# Review of a nanobody designed against a Caudoviricetes immunity repressor

The target was an immunity repressor from Caudoviricetes.

Target sequence: MHETLISVMQRNNEVPQPWHKAMLKQGLTNPRTGEPSYNALAKEAGLHTTTVVRLITGRADPRLVERQTLERVAEALSVPLKKVTEWLGESWDATAPPYTPPTGSEVLTSRQRKVLDDLIRTFISDVKYGPGNEESNPRLT

Starting nanobody: QLQLVESGGGLVQAGGSMRLSCAASRNVEKLRMGWHRQAPGKQRELVAKILRYNITYADSVKGRFTISRDNTKNTVYLQMNSLKVEDTAVYYCAAFDSYTGEEYWGQGTQVTVSS

This is the structural model for those sequences.
């Protein structure tokens, strides 16, 4: 049995795993309820609360998050930076809207669409199998 | 590879003061540093921690203990004032390096508070 990050976030509006457990371990909680607190983590890391909420709820694009922000969160949680980076990516991937072509794409020719489709399939393969993992890539079999 | 060596412990009367030092073998500026203590028969507990942007104390020591860091000497300090018998414990310096994921501990220094 497994749950997606989205399902956990929708179920009870709590801080999602794995952030929830890490915050509890560090005592980053609301003193009245004992539950993890975004404000407590933000204060510990020296960040705005909105920054922390966006990171954890999958609303911050990992490509745009400053390294120093991730370092601060890792220090506050006593979790390796590599792991925080993984958690950020998982939050982002789980909540990202489905890709749709940009406005104005209806003017593209069928040849142009084929090139884009081929590139998109390459990226999908990289995400699923890693670059150069030819054994698992169904396009190569 | 980080070595931590605590010093400054010993015997002190209740109401007295003592300063612990934790000397590190390399620069500690980017490390999460802290002091923990373990009384006989009890679990180790956090006393104080210092990050680049925040300092946190256990409720039992707040207002009496002060953690500080001197990056030029690679040393973290714990100034303990208004000491109580219940502060008696082995005090450990700890560090966490978020880049490597490694946790480091000193060997500890005994603090004994007599009434």
């Amino acid at each position: 049995m497994h749950e997606t990050l989205i399902s956990v976030m929708q179920r009870n509006n709590e801080v999602p795993q794995p952030w929830h457990k890490a915050m509890l371990k560090q005592g980053l909680t609301n003193p009245r309820t004992g539950e993890p607190s975004y404000n407590a983590l933000a204060k510990e890391a020296g960040l705005h609360t909105t920054t922390v909420v966006r990171l954890i709820t999958g609303r911050a694009d990992p490509r745009l998050v400053e390294r120093q922000t991730l370092e601060r969160v890792a220090e506050a949680l006593s979790v390796p930076l590599k792991k925080v980076t993984e958690w950020l990516g998982e939050s982002w991937d789980a909540t990202a809207p489905p890709y749709t072509p940009p406005t104005g794409s209806e003017v593209l020719t069928s040849r142009q669409r084929k090139v884009l489709d081929d590139l998109i399939r390459t990226f999908i393969s990289d995400v699923k199998y890693g670059p150069g993992n030819e054994e698992s890539n169904p396009r190569l079999t | 590879q980080l070595q931590l060596v605590e010093s400054g412990g010993g015997l002190v009367q209740a109401g007295g003061s003592m300063r612990l030092s934790c000397a590190a073998s390399r620069n500690v500026e980017k490390l999460r540093m802290g002091w923990h203590r373990q009384a006989p028969g009890k679990q180790r507990e956090l006393v104080a921690k210092i990050l680049r942007y925040n300092i946190t104390y256990a409720d039992s020591v707040k207002g009496r203990f002060t953690i500080s860091r001197d990056n030029t000497k690679n040393t973290v300090y714990l100034q303990m004032n208004s000491l109580k018998v219940e502060d008696t414990a082995v005090y450990y310096c700890a560090a966490f390096d978020s880049y490597t994921g490694e946790e480091y501990w000193g060997q500890g220094t005994q603090v004994t508070v007599s009434s």

All structures and binding effects here were computed, not measured, and would need confirming by experiment.

## CDR1 and CDR2 around the target's Glu75

The first step put glutamate in place of Arg32 in the binder's CDR1 (numbered sequentially along the chain), and the target was predicted to be held more weakly. Arg32 had hydrogen-bonded to the target's Gln26, Ser78 and Glu75 backbone, but the variant could not be placed reliably. A carboxylate cannot donate such bonds and may have been repelled by Glu75. The starting design remained the reference, the best design so far.

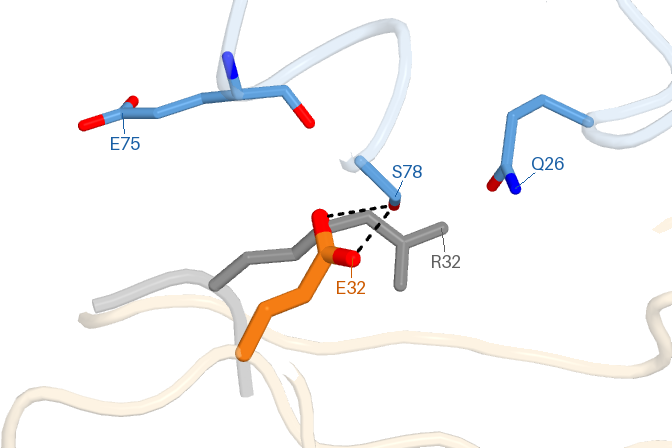
Glutamate (orange) in place of Arg32 (gray), with the target's Gln26, Glu75 and Ser78 in blue. These views use one predicted model apiece and draw its polar contacts as dashes; the discussion ignores those that don't recur across predictions.

With glycine in place of Leu51 in CDR2, predicted recognition of the target was far better. Leucine had rested against the target's Glu44, Glu75 and Ala76, whereas glycine only grazed Glu75. The binder's Tyr53 switched its hydrogen bond from Gln68 to Glu71, Arg52 settled against Glu71 and Thr56 against Glu44, while Arg32 lost its bond to Gln26. Removing a bulky hydrophobic group beside two glutamates perhaps let the loop seat better. This variant became the reference.

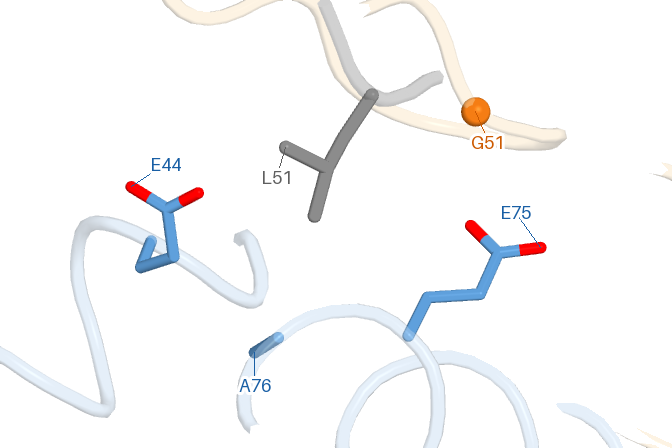
Glycine in place of Leu51, with the target's Glu44, Glu75 and Ala76.

## The target's glutamates and the backbone of Leu81

Lysine in place of Thr56 in CDR2, together with arginine in place of Ser98 in CDR3, brought a steep decline in predicted affinity. Thr56 had hydrogen-bonded to the target's Glu44, and Ser98 had paired backbone to backbone with its Leu81. No dependable binding geometry emerged, so neither mutation could be singled out, and both were dropped.

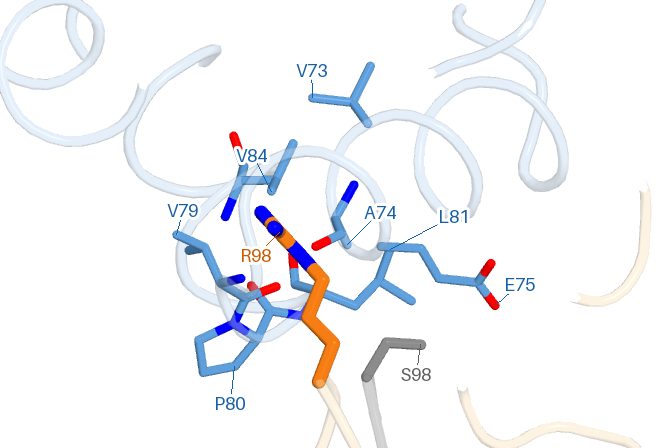
Arginine in place of Ser98, laid onto the earlier pose near the target's Ala74, Glu75 and Leu81.

Computed affinity after putting lysine alone in place of Ser98 was reduced. Lysine kept the backbone bond to the target's Leu81, lay against Glu71 and formed a salt bridge with Glu75, while the binder's Arg52 lost those same two glutamate contacts. A second positive side chain may simply have competed for partners already in use. Ser98 stayed.

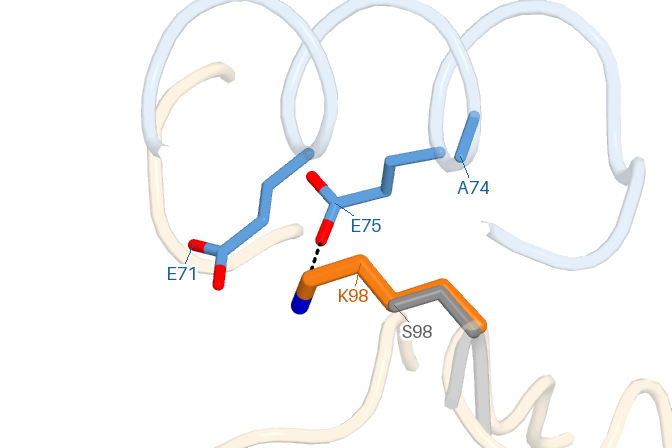
Lysine in place of Ser98, with the target's Glu71, Ala74 and Glu75.

With threonine in place of Arg32 and asparagine in place of Thr56, the modelled grip on the target loosened. Thr32 scarcely reached the target's Glu75 and lacked arginine's hydrogen bonds to that residue's backbone and to Ser78. Asn56 still touched Glu44 but made no hydrogen bond, and the binder's Arg52 lost its salt bridge to Glu75. New contacts elsewhere apparently did not compensate, and neither mutation was kept.

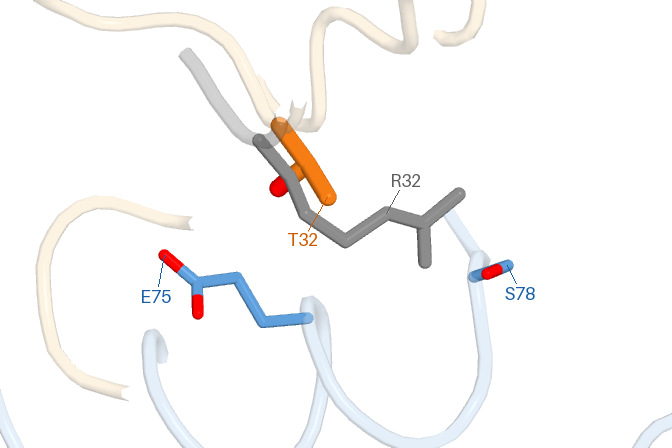
Threonine in place of Arg32, with the target's Glu75 and Ser78.

As for glutamine in place of Tyr53 combined with aspartate in place of Gly101, the variant was predicted to bind far worse. The tyrosine had leaned on the target's Gln68 and Arg72 and hydrogen-bonded to Glu71, while Gly101 in CDR3 just brushed Pro80. The variant's placement was uncertain, and either losing the ring or adding a side chain near Pro80 could have been responsible. The reference stood.

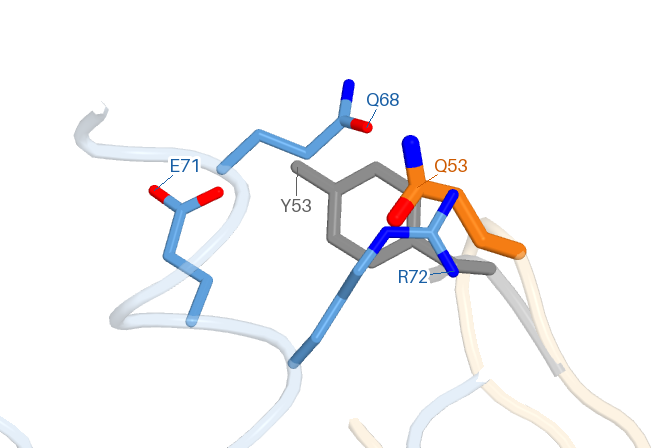
Glutamine in place of Tyr53, laid onto the earlier pose beside the target's Gln68, Glu71 and Arg72.

With isoleucine in place of Ser98, the target was expected to be held more tightly. Isoleucine retained the backbone bond to the target's Leu81 and nestled against Glu71, Ala74 and Glu75. The binder's Tyr53 and Tyr99 gained packing against Glu71, and Phe96 against Pro80. Arg52 lost its Glu75 salt bridge here too, so that loss alone could not explain the lysine result. The methyl group of Ala74 and the glutamates' carbon stems probably suited a hydrophobic partner. Ile98 joined Gly51 in the reference.

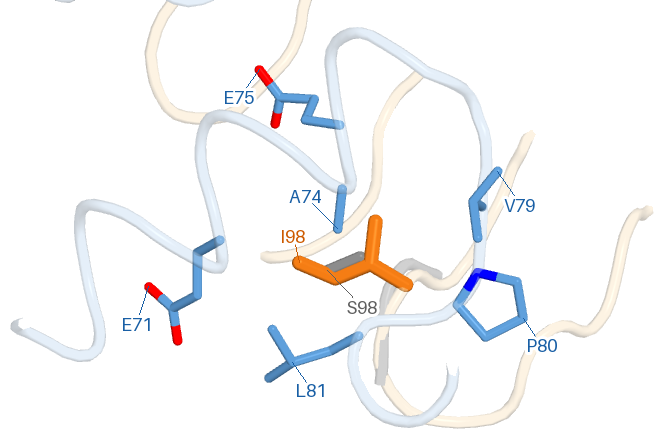
Isoleucine in place of Ser98, with the target's Glu71, Ala74, Glu75 and Leu81.

## The rim of the interface and the target's Ser78 to Pro80 loop

In the variant with leucine in place of Lys30, predicted recognition was intact but no better. Neither side chain at this CDR1 position made lasting contact with the target, which probably explained why removing the charge mattered little. Lys30 was retained.

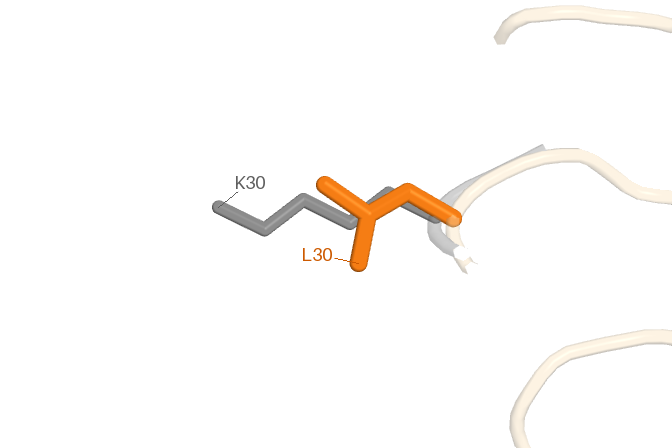
Leucine in place of Lys30, with no target residue near enough to draw.

Serine in place of Asn54 in CDR2 produced no real departure from the reference in computed affinity. Asparagine had hydrogen-bonded to the backbone of the target's Glu44, whereas serine used its own backbone to bond with Glu75. The exchange appeared roughly even and was not adopted.

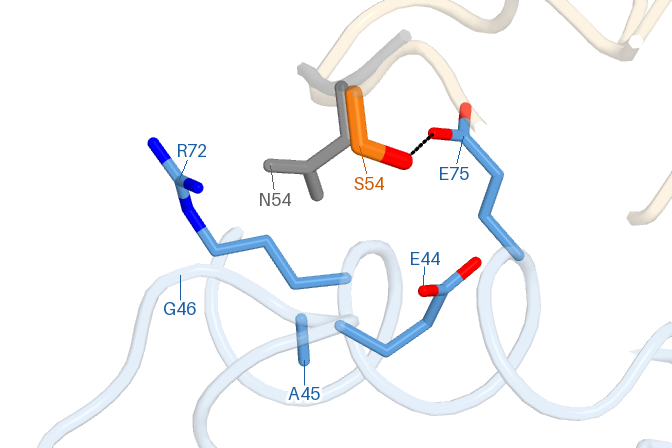
Serine in place of Asn54, with the target's Glu44, Ala45, Gly46, Arg72 and Glu75.

Predicted affinity after putting arginine in place of Gly101 was sharply reduced. Glycine had made only glancing contact with the target's Pro80, and the variant gave no trustworthy model of the complex. Together with the earlier pair containing aspartate, this suggested little tolerance for bulk or charge here, though only arginine was tested alone. Glycine stayed.

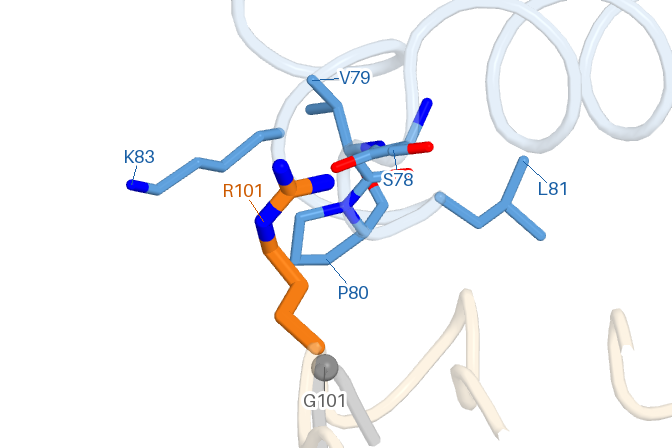
Arginine in place of Gly101, laid onto the earlier pose near the target's Ser78 to Leu81 and Lys83.

With isoleucine in place of Val28, the modelled grip neither tightened nor loosened appreciably. This CDR1 position had no persistent target contact before or after, so the extra carbon presumably had nothing to engage. The mutation was left out.

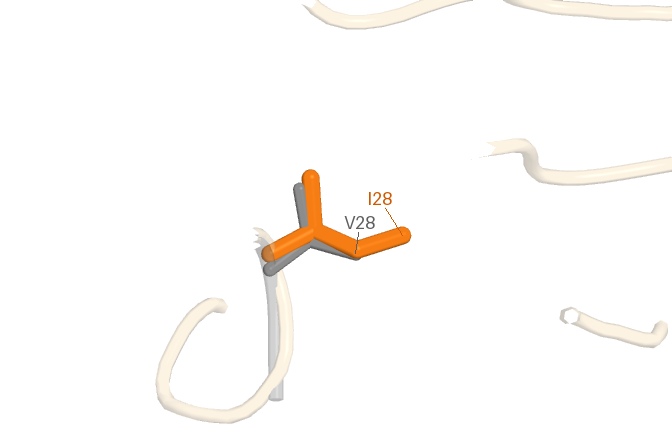
Isoleucine in place of Val28, with no target residue close enough to show.

As for aspartate in place of Asn54, the variant was predicted to bind about the same. A salt bridge to the target's Arg72 replaced the hydrogen bond to the Glu44 backbone, and the binder's Arg32 regained a bond to the Glu75 backbone. The cost of bringing another acid near the target's glutamates may have offset those gains. Asn54 remained.

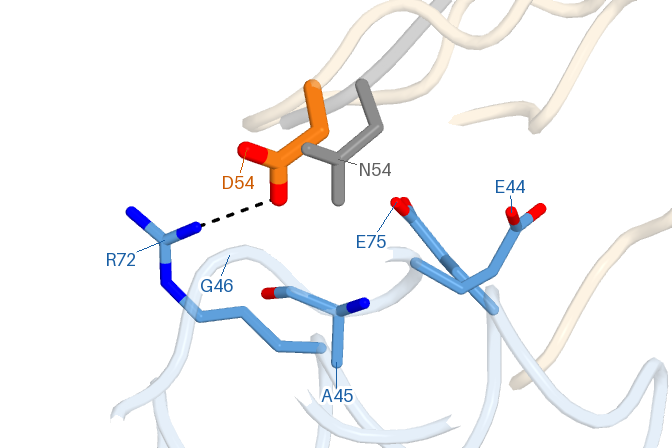
Aspartate in place of Asn54, with the target's Glu44, Arg72 and Glu75.

With asparagine in place of Lys30 and tryptophan in place of Phe96, the target was expected to be held more weakly. Position 30 still had no steady partner, and tryptophan in CDR3 covered the target's Ser78, Val79 and Pro80 as phenylalanine had. However, the binder's Lys49 lost its salt bridge to Glu44, and Arg32 and Tyr99 lost some packing. The larger ring may have shifted the interface, but it was never tested alone. Both mutations were discarded.

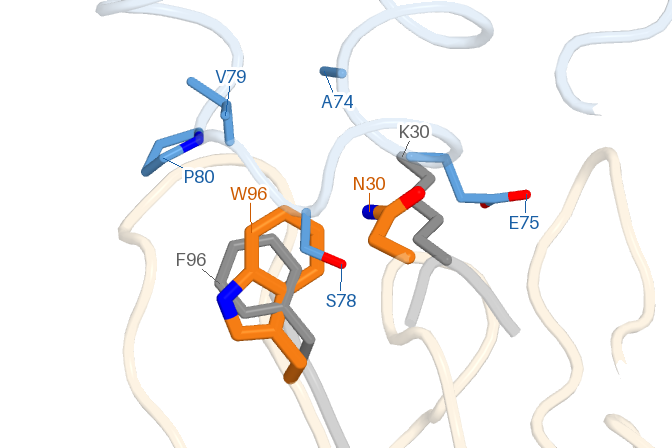
Tryptophan in place of Phe96 and asparagine in place of Lys30, with the target's Ser78, Val79 and Pro80.

In the variant with asparagine in place of Asp97, computed recognition was essentially unchanged. Although this CDR3 residue lay between two that touched the target, it made no sustained contact itself, with or without its charge. The reference kept Asp97.

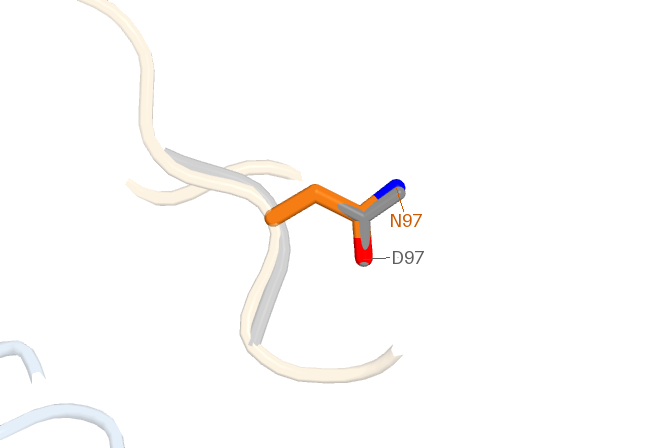
Asparagine in place of Asp97, with no target residue within drawing range.

## Polar contacts around the target's Glu44, Arg72 and Glu75

Glutamine in place of Arg32, together with serine in place of Thr56, brought a predicted improvement over the reference. Gln32 kept the hydrogen bond to the target's Ser78 and added one to the Glu75 backbone, while Ser56 preserved the bond to Glu44 without threonine's packing. The binder's Lys49 gained hydrogen bonds to the target's Gln26, Ser78 and Ala76 backbone.

Unlike the earlier threonine and asparagine pair, these side chains maintained hydrogen bonding at both positions, and their smaller size relative to the reference may have let Lys49 move in. Neither could be credited alone, and both entered the reference.

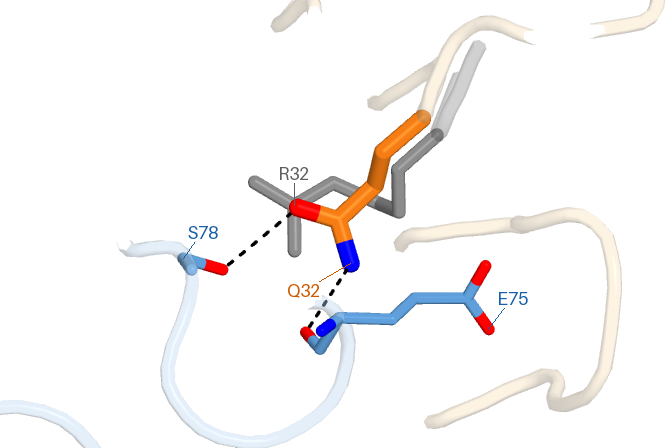
Glutamine in place of Arg32, with the target's Glu75 and Ser78.

Modelled affinity after putting lysine in place of Tyr53 was reduced. Tyrosine had spread across the target's Gln68, Glu71, Arg72 and Glu75 and hydrogen-bonded to both glutamates. Lysine gave up those contacts and set a positive charge near Arg72, and the binder's Arg52 and Asn54 lost their backbone bonds to Glu75. Repulsion and the missing ring probably both contributed. Tyr53 was retained.

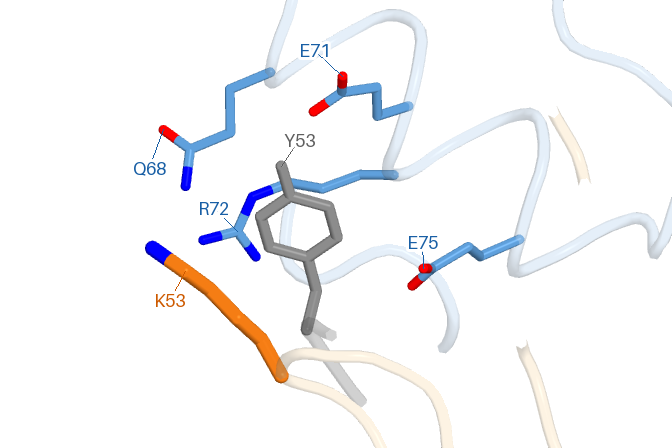
Lysine in place of Tyr53, with the target's Gln68, Glu71, Arg72 and Glu75.

When serine in place of Asn54 was tried on the updated reference, the predicted grip again stayed about level. Serine kept the backbone bond to the target's Glu75 and added a side-chain bond to it, but gave up asparagine's contacts with Ala45 and the Glu44 backbone. The changes seemed to cancel, and the mutation was not taken forward.

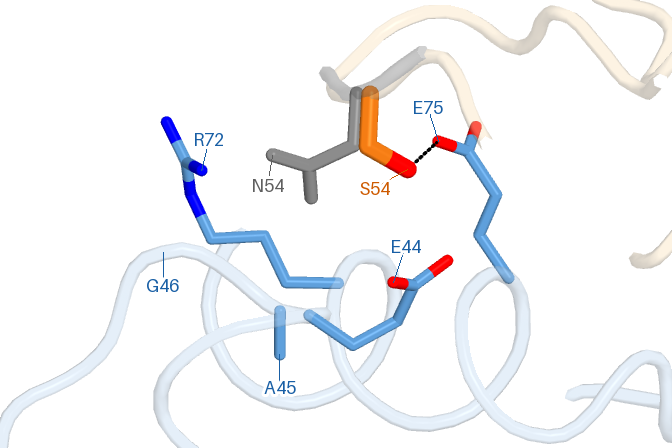
Serine in place of Asn54, beside the target's Glu44, Ala45 and Glu75.

## The interface as a whole

The best design carried Gln32, Gly51, Ser56 and Ile98. It was predicted to bind far better than the starting nanobody, and its interface was modelled with confidence.

Final nanobody: QLQLVESGGGLVQAGGSMRLSCAASRNVEKLQMGWHRQAPGKQRELVAKIGRYNISYADSVKGRFTISRDNTKNTVYLQMNSLKVEDTAVYYCAAFDIYTGEEYWGQGTQVTVSS

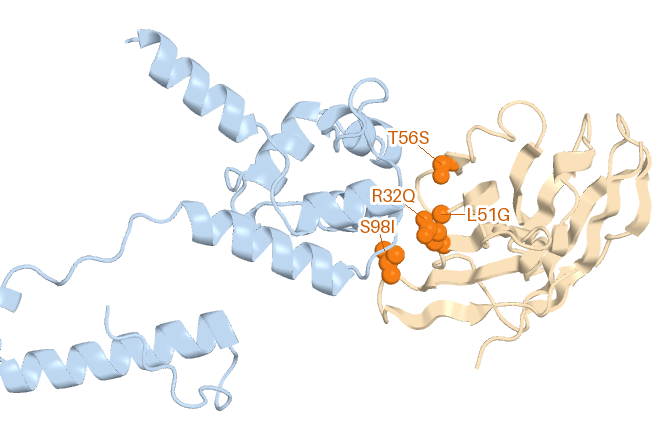
The final complex, with the target pale blue, the binder pale orange and side chains that differ from the start as orange spheres.

The predictions favored hydrogen bonding and close packing over added positive charge, despite the target's glutamates. In CDR2 they preferred glycine to leucine at 51, and tyrosine at 53 against the target's Gln68 to Glu75 stretch. In CDR3 they favored hydrophobic isoleucine at 98 against Ala74, with phenylalanine at 96 and glycine at 101 beside Pro80. Positions 32 and 56, judged largely as a pair, did best with neutral hydrogen-bonding side chains that reached the target's Ser78 and Glu75 backbone, and its Glu44, respectively. The binder's Lys49, Arg52 and Tyr99 also carried the modelled interface but were never varied, while the single mutations at 28, 30, 54 and 97 made little difference.

The predictions argued against glutamate at 32, lysine at 53 or 98 and arginine at 101. Less certainly, because the mutations came in pairs, they also disfavored a larger ring at 96 and giving up the hydrogen bond from position 56 to the target's Glu44.